# Fitting a helical minibinder to a Dabb family protein

The target is a Dabb family protein, or possibly one domain of it, from the Bacteroidota/Chlorobiota group.

Target sequence: MGFSFLKQPLMLRHIVLFKFSDSSDKDEVAAHLKNLLDNLLDKIPELKGMEVGLNISTRPSAFDIVLTADFDDENGLNAYRVHPEHKKVLDYLEGKTEKSAVVDYFI

Starting binder, 75 residues: SLEERLESLKARRRGIQQEIRRRRHEILYLRRQGSSEASDRAIVRLLMEIQRLEALRIEVIRGISRTEKEIEKSR

Computed backbone of the complex, before any changes:
Amino acid sequence: MGFSFLKQPLMLRHIVLFKFSDSSDKDEVAAHLKNLLDNLLDKIPELKGMEVGLNISTRPSAFDIVLTADFDDENGLNAYRVHPEHKKVLDYLEGKTEKSAVVDYFI
Amino acid sequence: SLEERLESLKARRRGIQQEIRRRRHEILYLRRQGSSEASDRAIVRLLMEIQRLEALRIEVIRGISRTEKEIEKSR
């Protein structure tokens, strides 16, 4: 029939939403965070894709920024999480986020 | 210059990633149309092309890392 690898997931997609604290300059933080995240594509081989979107919604439930990151599998995601260049992004975010949300799924 | 080399490597990485992304989208499209002998052969070819492109992308990222280190040593 068909080979099983023809139906295997292509990627693990990791989506993170952030809402910045009210004490932060949200526009400046969002722009800088987007630049830091986009630059990881040149530094972390396991990071197979990165798309960063800035919120335009005025709804009370809206977050400020979304990232969509793609990996081959959970091993790749784990390598990204512990990567020194990713840690620099986490260090920048220290004290600047009010809350976050995460969804991981296969595509 | 080293800076020109670095920007060239980053542009190369972006181009390779776009080529990989294009092929992934095509695989997803073919899967939605249902399995056939022709679509299965096309998917196999696309997967092999992606594997080759991934190897090139990894080598370019290594080149970026080396070039960044050379720039840091020159400061």

The site has two main parts. Near the target's N-terminus, Phe5, Leu6, Leu10 and Met11 offer a hydrophobic surface. A second stretch mixes Leu41 and Pro45 with the charged Asp42, Lys43 and Lys48. The binder lays two helices across both.

All structures and binding changes here come from computational assessment of predicted interfaces, not from measurement. Each step edits the best design so far, called the reference.

## Across the two helices

Q: Is the S35E/E54W variant predicted to bind the target more tightly than the starting reference?

A: No; predicted binding is far weaker. The binder's loop residue Ser35 has no steady contact, but its Glu54 forms a salt bridge with target Lys48. Tryptophan cannot supply that charge, which may explain why no reliable pose emerges, though neither edit is tested alone.

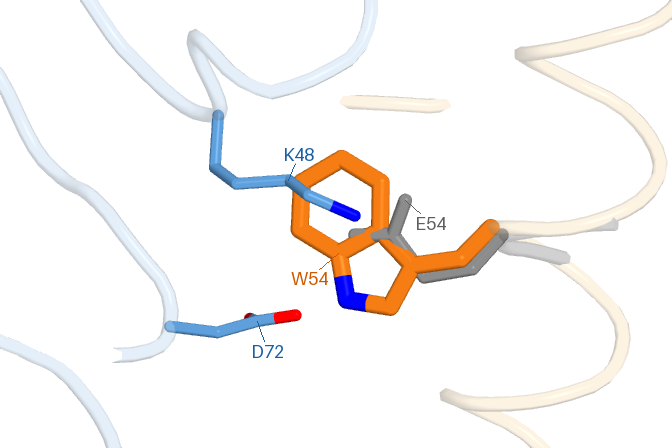
E54W beside target Lys48 and Asp72, with the old side chain gray, the new one orange and the target's residues blue. These views use one predicted model apiece and draw its polar contacts as dashes; some don't hold up in repeat predictions, and the text doesn't count them.

Q: Up, down or flat: how does R21Q/A42R affect predicted binding?

A: Up. Neither binder position steadily touches the target before or after, so the contacts do not explain the gain. Both edits enter the reference.

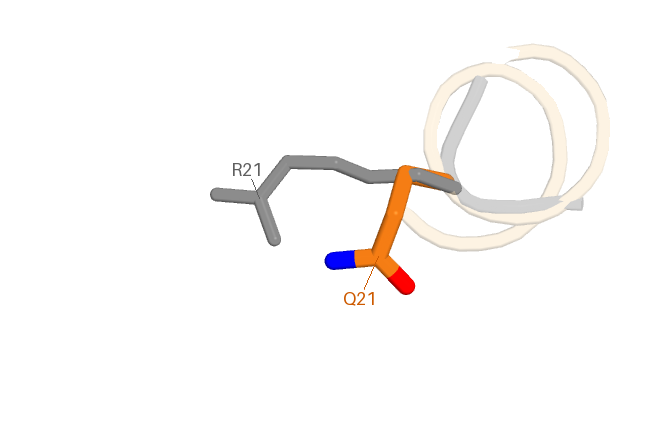
R21Q, with no target residue close enough to draw.

Q: Would K10R/R24Y/R31M help or hurt the modelled interaction?

A: Hurt, badly. In the reference, binder Lys10 rests on target Asp42, binder Arg24 lies on Leu10 and Met11, and binder Arg31 hydrogen-bonds to the backbone of Leu6 and Gln8. Methionine cannot donate those bonds, but any of the edits could contribute to the lack of a convincing pose.

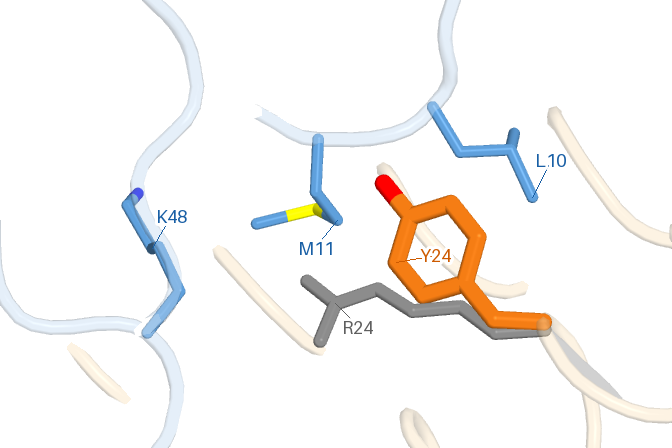
R24Y laid onto the reference pose, near target Leu10, Met11 and Lys48.

Q: What is the predicted binding consequence of E37L/V44S?

A: Decline. Binder position 37 makes no steady contact in either form. The binder's Val44 sits against target Phe5, whereas the smaller, polar serine only grazes it. That reduced hydrophobic contact is the likelier cause, although the edits come together.

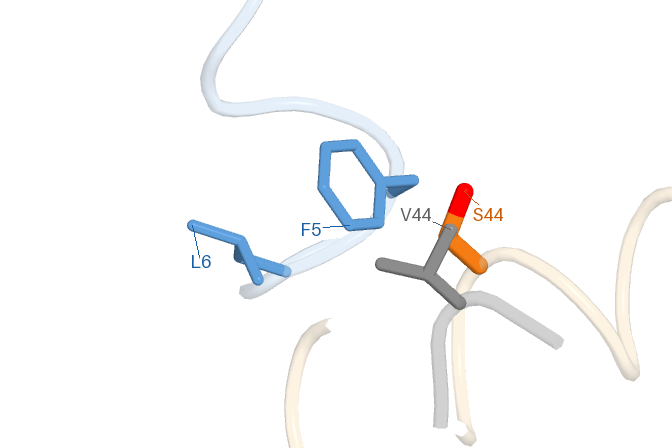
V44S beside target Phe5 and Leu6.

Q: Is D40N/R57N expected to bind more tightly than the reference?

A: No; it is expected to bind much more weakly. Binder Asp40 touches target Leu6 and, in this reference, hydrogen-bonds to the backbone of Met1. Binder Arg57 bonds to the backbone of target Pro45. The variant has no dependable pose, perhaps because asparagine removes both charges and shortens the reach at 57.

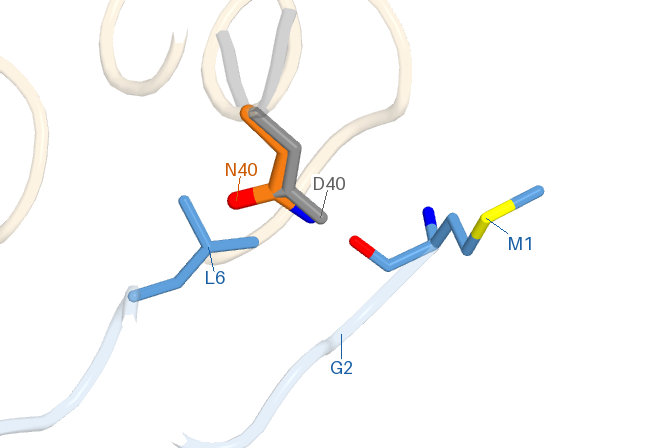
D40N laid onto the reference pose, near target Met1, Gly2 and Leu6.

## Around target Asp42, Phe5 and Lys48

Q: Does R13K send predicted binding up or down, or leave it flat?

A: Down, sharply. Binder Arg13 lies against target Leu41 and forms a salt bridge with Asp42. Lysine keeps the charge, yet the binder can no longer be placed with confidence. This lone edit suggests that arginine's reach, or its flat group of hydrogen-bond donors, matters beyond charge.

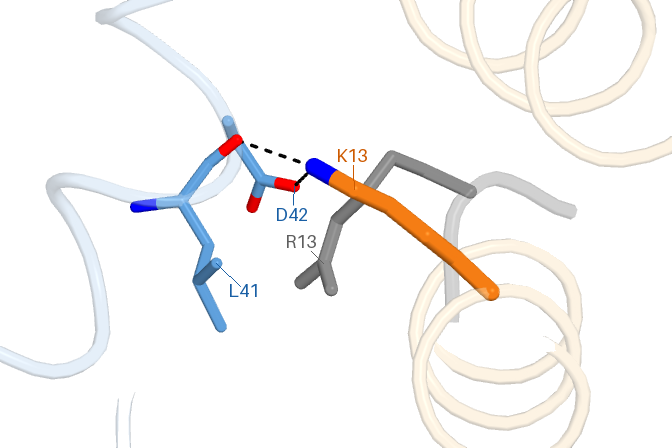
R13K beside target Leu41 and Asp42.

Q: Would L47K help or hurt the computed interaction?

A: Hurt, severely. Binder Leu47 rests against target Phe5, and with lysine there no reliable pose appears. Replacing a hydrophobic partner for that ring with a charge that prefers water is probably costly.

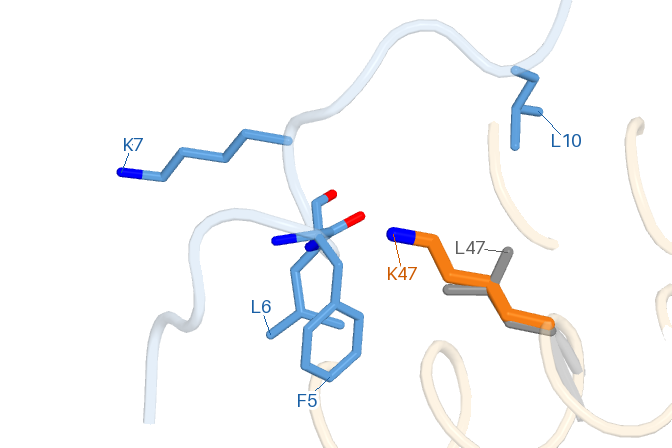
L47K laid onto the reference pose, near target Phe5, Leu6, Lys7 and Leu10.

Q: Which verdict describes the predicted effect of Q17T on binding?

A: Improvement. In the reference, binder Gln17 hydrogen-bonds to the backbone of target Lys48, while the shorter threonine only brushes that residue. The contacts do not explain the gain, but the bond appears dispensable. Q17T joins the reference.

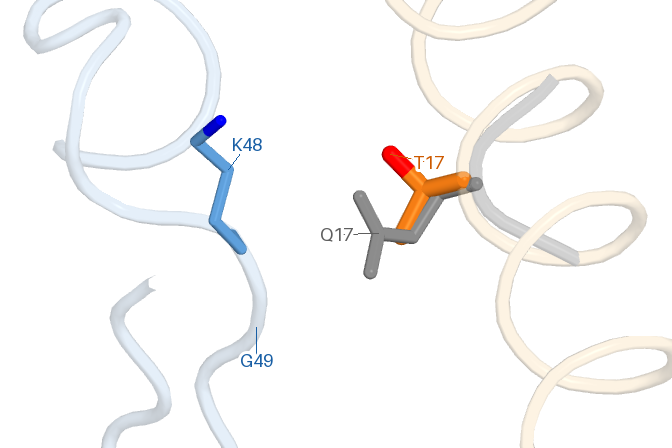
Q17T beside target Lys48 and Gly49.

## Along the binder's second helix

Q: Does the E37P variant bind more tightly than the reference in the prediction?

A: No, predicted binding is essentially unchanged. Neither glutamate nor proline at binder position 37 steadily contacts the target. Proline often disrupts helices but may be tolerated this near the start of one. The edit is not kept.

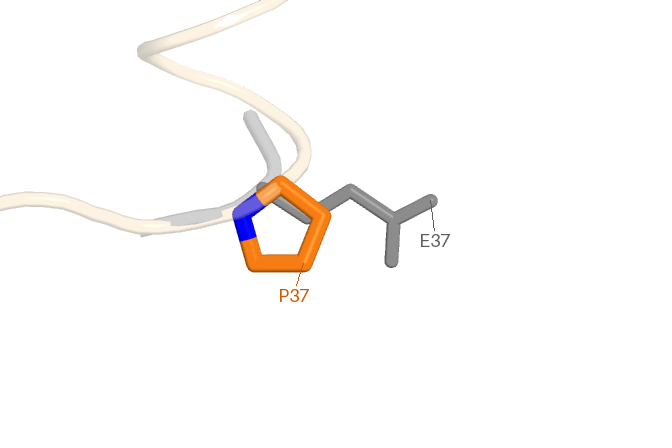
E37P, with no target residue close enough to draw.

Q: Up, down or flat: where does I43L/I61L/E68W take modelled binding?

A: Far down. The binder's new leucines keep the old partners, target Leu6 for position 43 and Asp42 and Pro45 for 61, and binder Val44 even adds contacts with Phe3 and Leu6. However, binder Glu68 gives up its salt bridge to target Lys43, and tryptophan finds no steady replacement. That loss or the altered packing shapes could be responsible.

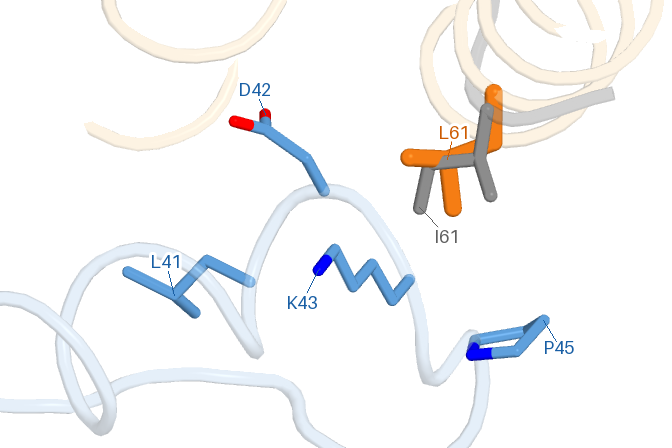
I61L beside target Leu41, Asp42, Lys43 and Pro45.

Q: Would Q51K/V60T help or hurt the predicted interaction?

A: Neither, really. These binder positions lack steady contacts before and after. Binder Ile61 picks up a contact with target Lys43 without evident benefit, and the reference stays as it is.

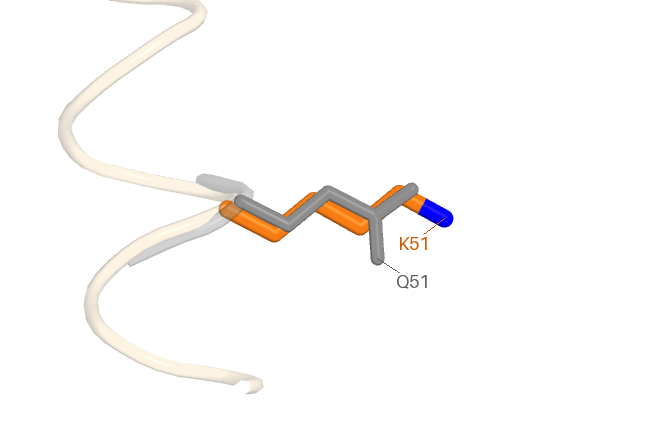
Q51K, with no target residue close enough to draw.

## The first helix and the surface around target Leu10

Q: Sum up the computed binding consequence of R24W.

A: Decline. Binder Arg24 lies across target Leu10 and Met11, whereas tryptophan meets target Leu54 in a different pose. A hydrophobic patch need not welcome every hydrophobic side chain, and this one may suit arginine's slender, flexible stem better than a broad ring.

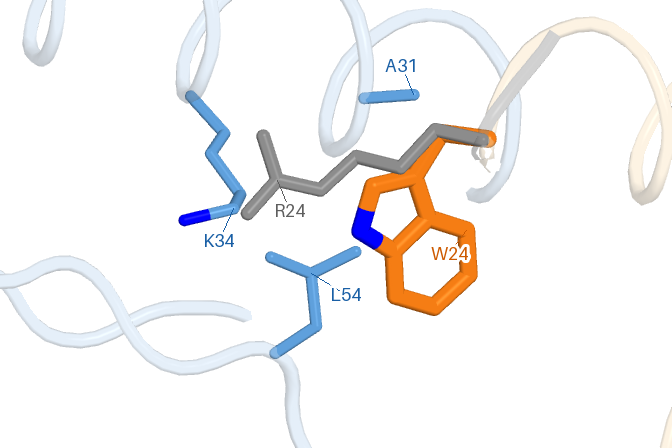
R24W with the reference binder laid onto the variant's pose, near target Ala31, Lys34 and Leu54.

Q: Is R13V/I27W/E68Q predicted to hold the target more tightly than the reference does?

A: No; predicted binding is far weaker. The edits remove the charges behind two salt bridges, binder Arg13 to target Asp42 and binder Glu68 to target Lys43, and add bulk where binder Ile27 meets Leu10. No trustworthy pose results. Given R13K, losing Arg13 could be enough, but this step does not isolate it.

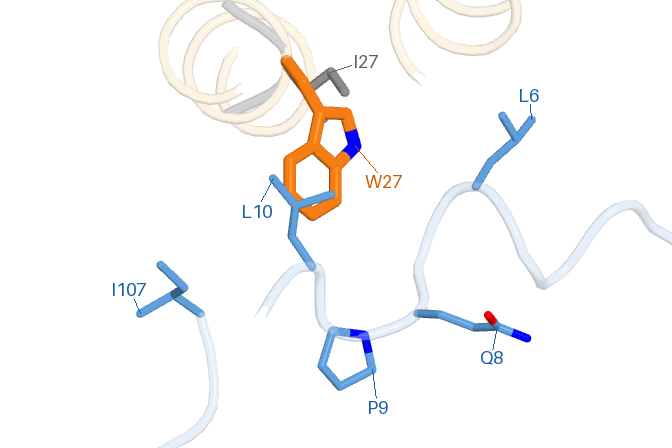
I27W laid onto the reference pose, near target Leu6, Gln8, Pro9, Leu10 and Ile107.

Q: Is expected binding up, down or flat with I27R/R31I/E54Q?

A: Down, by a wide margin. Binder position 27 brings a charge to target Leu10, position 31 loses the group that bonds to the backbone of target Leu6 and Gln8, and position 54 loses the charge that pairs with target Lys48. Any of these might account for the absence of a settled pose.

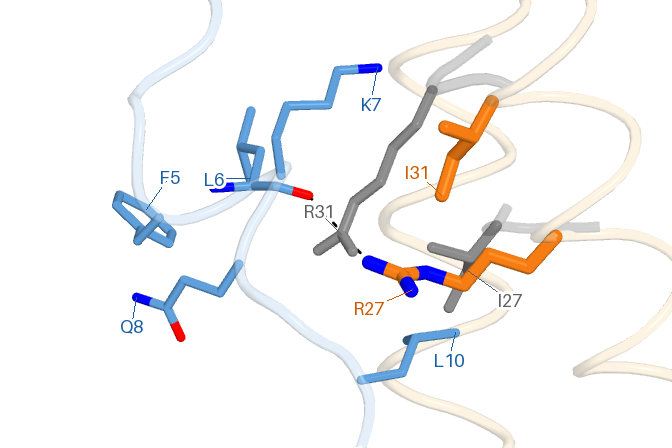
R31I and I27R beside target Phe5, Leu6, Lys7, Gln8 and Leu10.

Q: Would S8A/I20A/R62K help or hurt the modelled interaction?

A: Help. None of these binder positions steadily touches the target in either form, but binder Gln21, introduced earlier, now hydrogen-bonds to target Asp70. Alanine favors helices, and a smaller neighbor at 20 might let Gln21 reposition, though no single edit can take the credit. All three enter the reference.

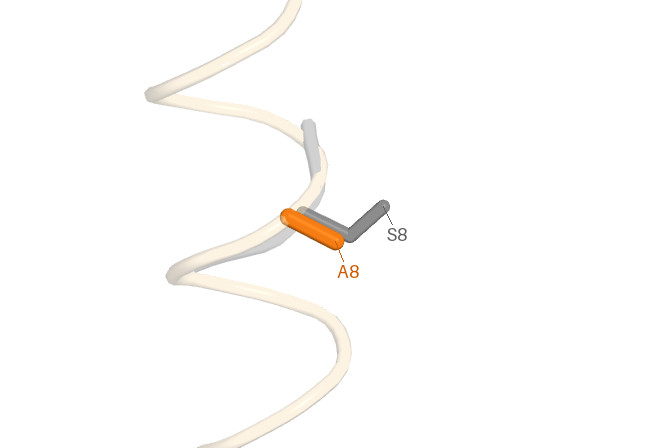
S8A, with no target residue close enough to draw.

## The target's stretch from Leu41 to Lys48

Q: What does E54R do to predicted binding?

A: Decline, and a large one. Binder Glu54 pairs with target Lys48, whereas arginine puts a like charge beside it and bridges to target Asp72 instead. Binder Arg31 and Arg57 gain contacts, but binder Gln21 loses its bond to Asp70 and binder Leu28 leaves Ile107. The new contacts apparently cannot offset the repulsion and these losses.

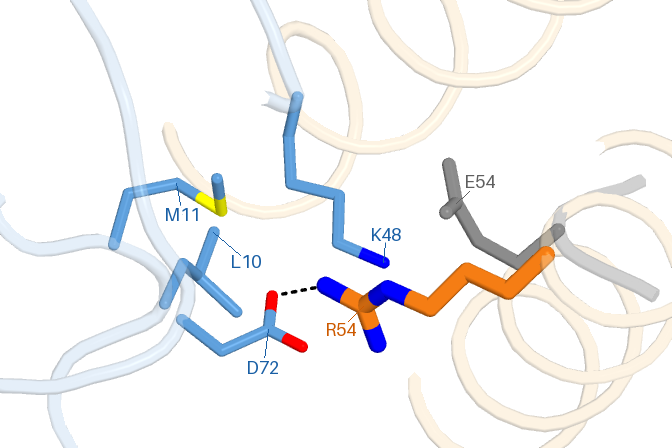
E54R beside target Leu10, Met11, Lys48 and Asp72.

Q: Is R24Y/E54T/E68Q computed to bind more tightly than the reference?

A: No; computed binding is much weaker. Binder Glu68 now only skims target Lys43, so suspicion falls more on binder Arg24, which covers Leu10 and Met11, and binder Glu54, which pairs with Lys48. The variant yields no reliable pose, and the three effects cannot be separated.

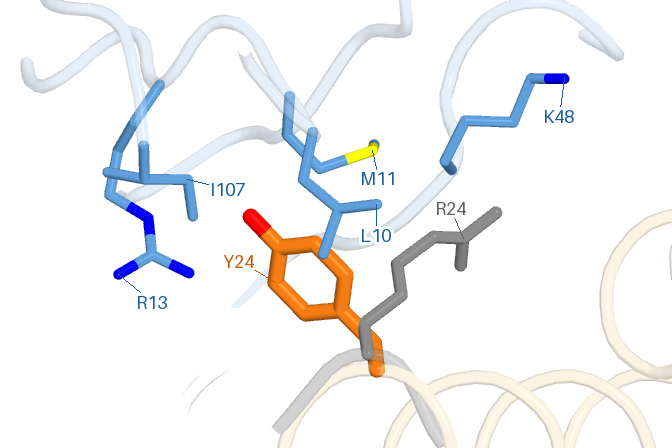
R24Y laid onto the reference pose, near the target's Leu10, Met11, Arg13, Lys48 and Ile107.

Q: Up, down or flat: how does R57Y/I61A/E68R affect predicted binding?

A: Steeply down. Binder Arg57 bonds to the backbone of target Pro45, and binder Ile61 covers Asp42 and Pro45. Tyrosine changes the donor's geometry, alanine removes packing surface, and arginine at 68 could repel target Lys43. Each might contribute to leaving the pose uncertain.

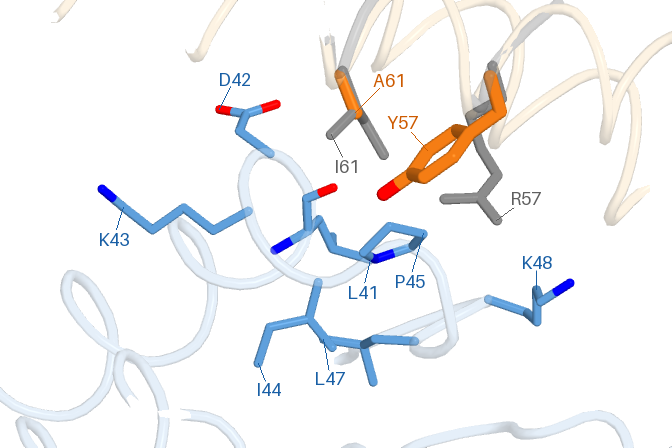
R57Y and I61A laid onto the reference pose, near target residues including Asp42, Lys43, Pro45 and Lys48.

Q: Would I64N help or hurt the predicted interaction?

A: Hurt, greatly. Binder Ile64 sits against target Asp42, which asparagine hardly reaches, and a new contact between binder Arg57 and target Pro45 does not compensate. Even beside a charged residue, nonpolar bulk seems useful, and asparagine may also weaken the helix.

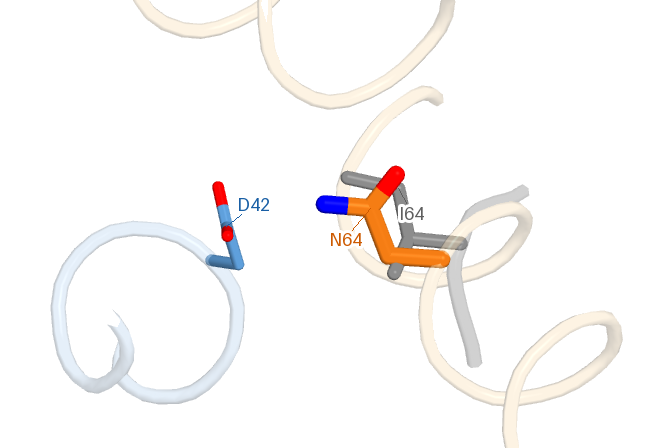
I64N beside target Asp42.

## The interface as a whole

The best design carries S8A/Q17T/I20A/R21Q/A42R/R62K. It is predicted to bind far better than the start, with a confidently modelled interface.

Final sequence: SLEERLEALKARRRGITQEAQRRRHEILYLRRQGSSEASDRRIVRLLMEIQRLEALRIEVIKGISRTEKEIEKSR

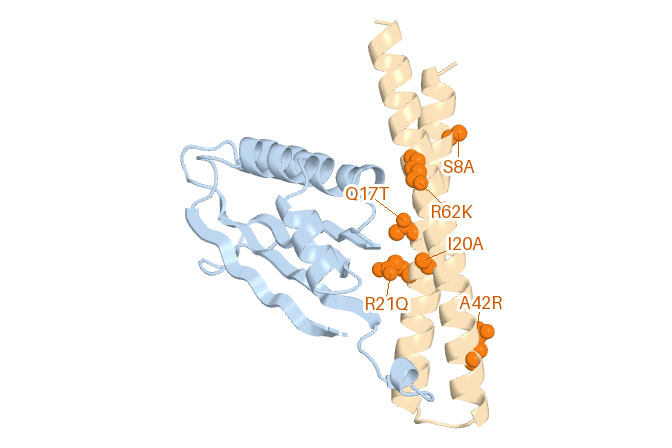
The whole final complex, with the target pale blue, the binder pale orange and side chains that differ from the start as orange spheres.

Near the target's N-terminus, the predictions favor aliphatic binder side chains: Val44 and Leu47 against Phe5, Ile43 against Leu6, and Ile27 and Leu28 against Leu10. They also favor keeping the binder's Arg24 across Leu10 and Met11, its Arg31 bonded to the backbone, and its Asp40 beside Leu6.

On the charged stretch, they favor binder Arg13 paired with target Asp42, binder Glu54 paired with target Lys48, and binder Arg57 reaching the Pro45 backbone, with the binder's Ile61 and Ile64 supplying nonpolar packing. Single edits support the choices at 13, 24, 47, 54 and 64, while the others rest on combined edits or contacts alone.

The predicted gains come from the margins of the interface, including threonine at binder position 17 and a glutamine at 21 that can reach target Asp70. Within the binder's contact face, the predictions argue against lysine at 13 or 47, a large ring at 24, loss of the negative charge at 54, and a small polar side chain at 64 or, less certainly, 44.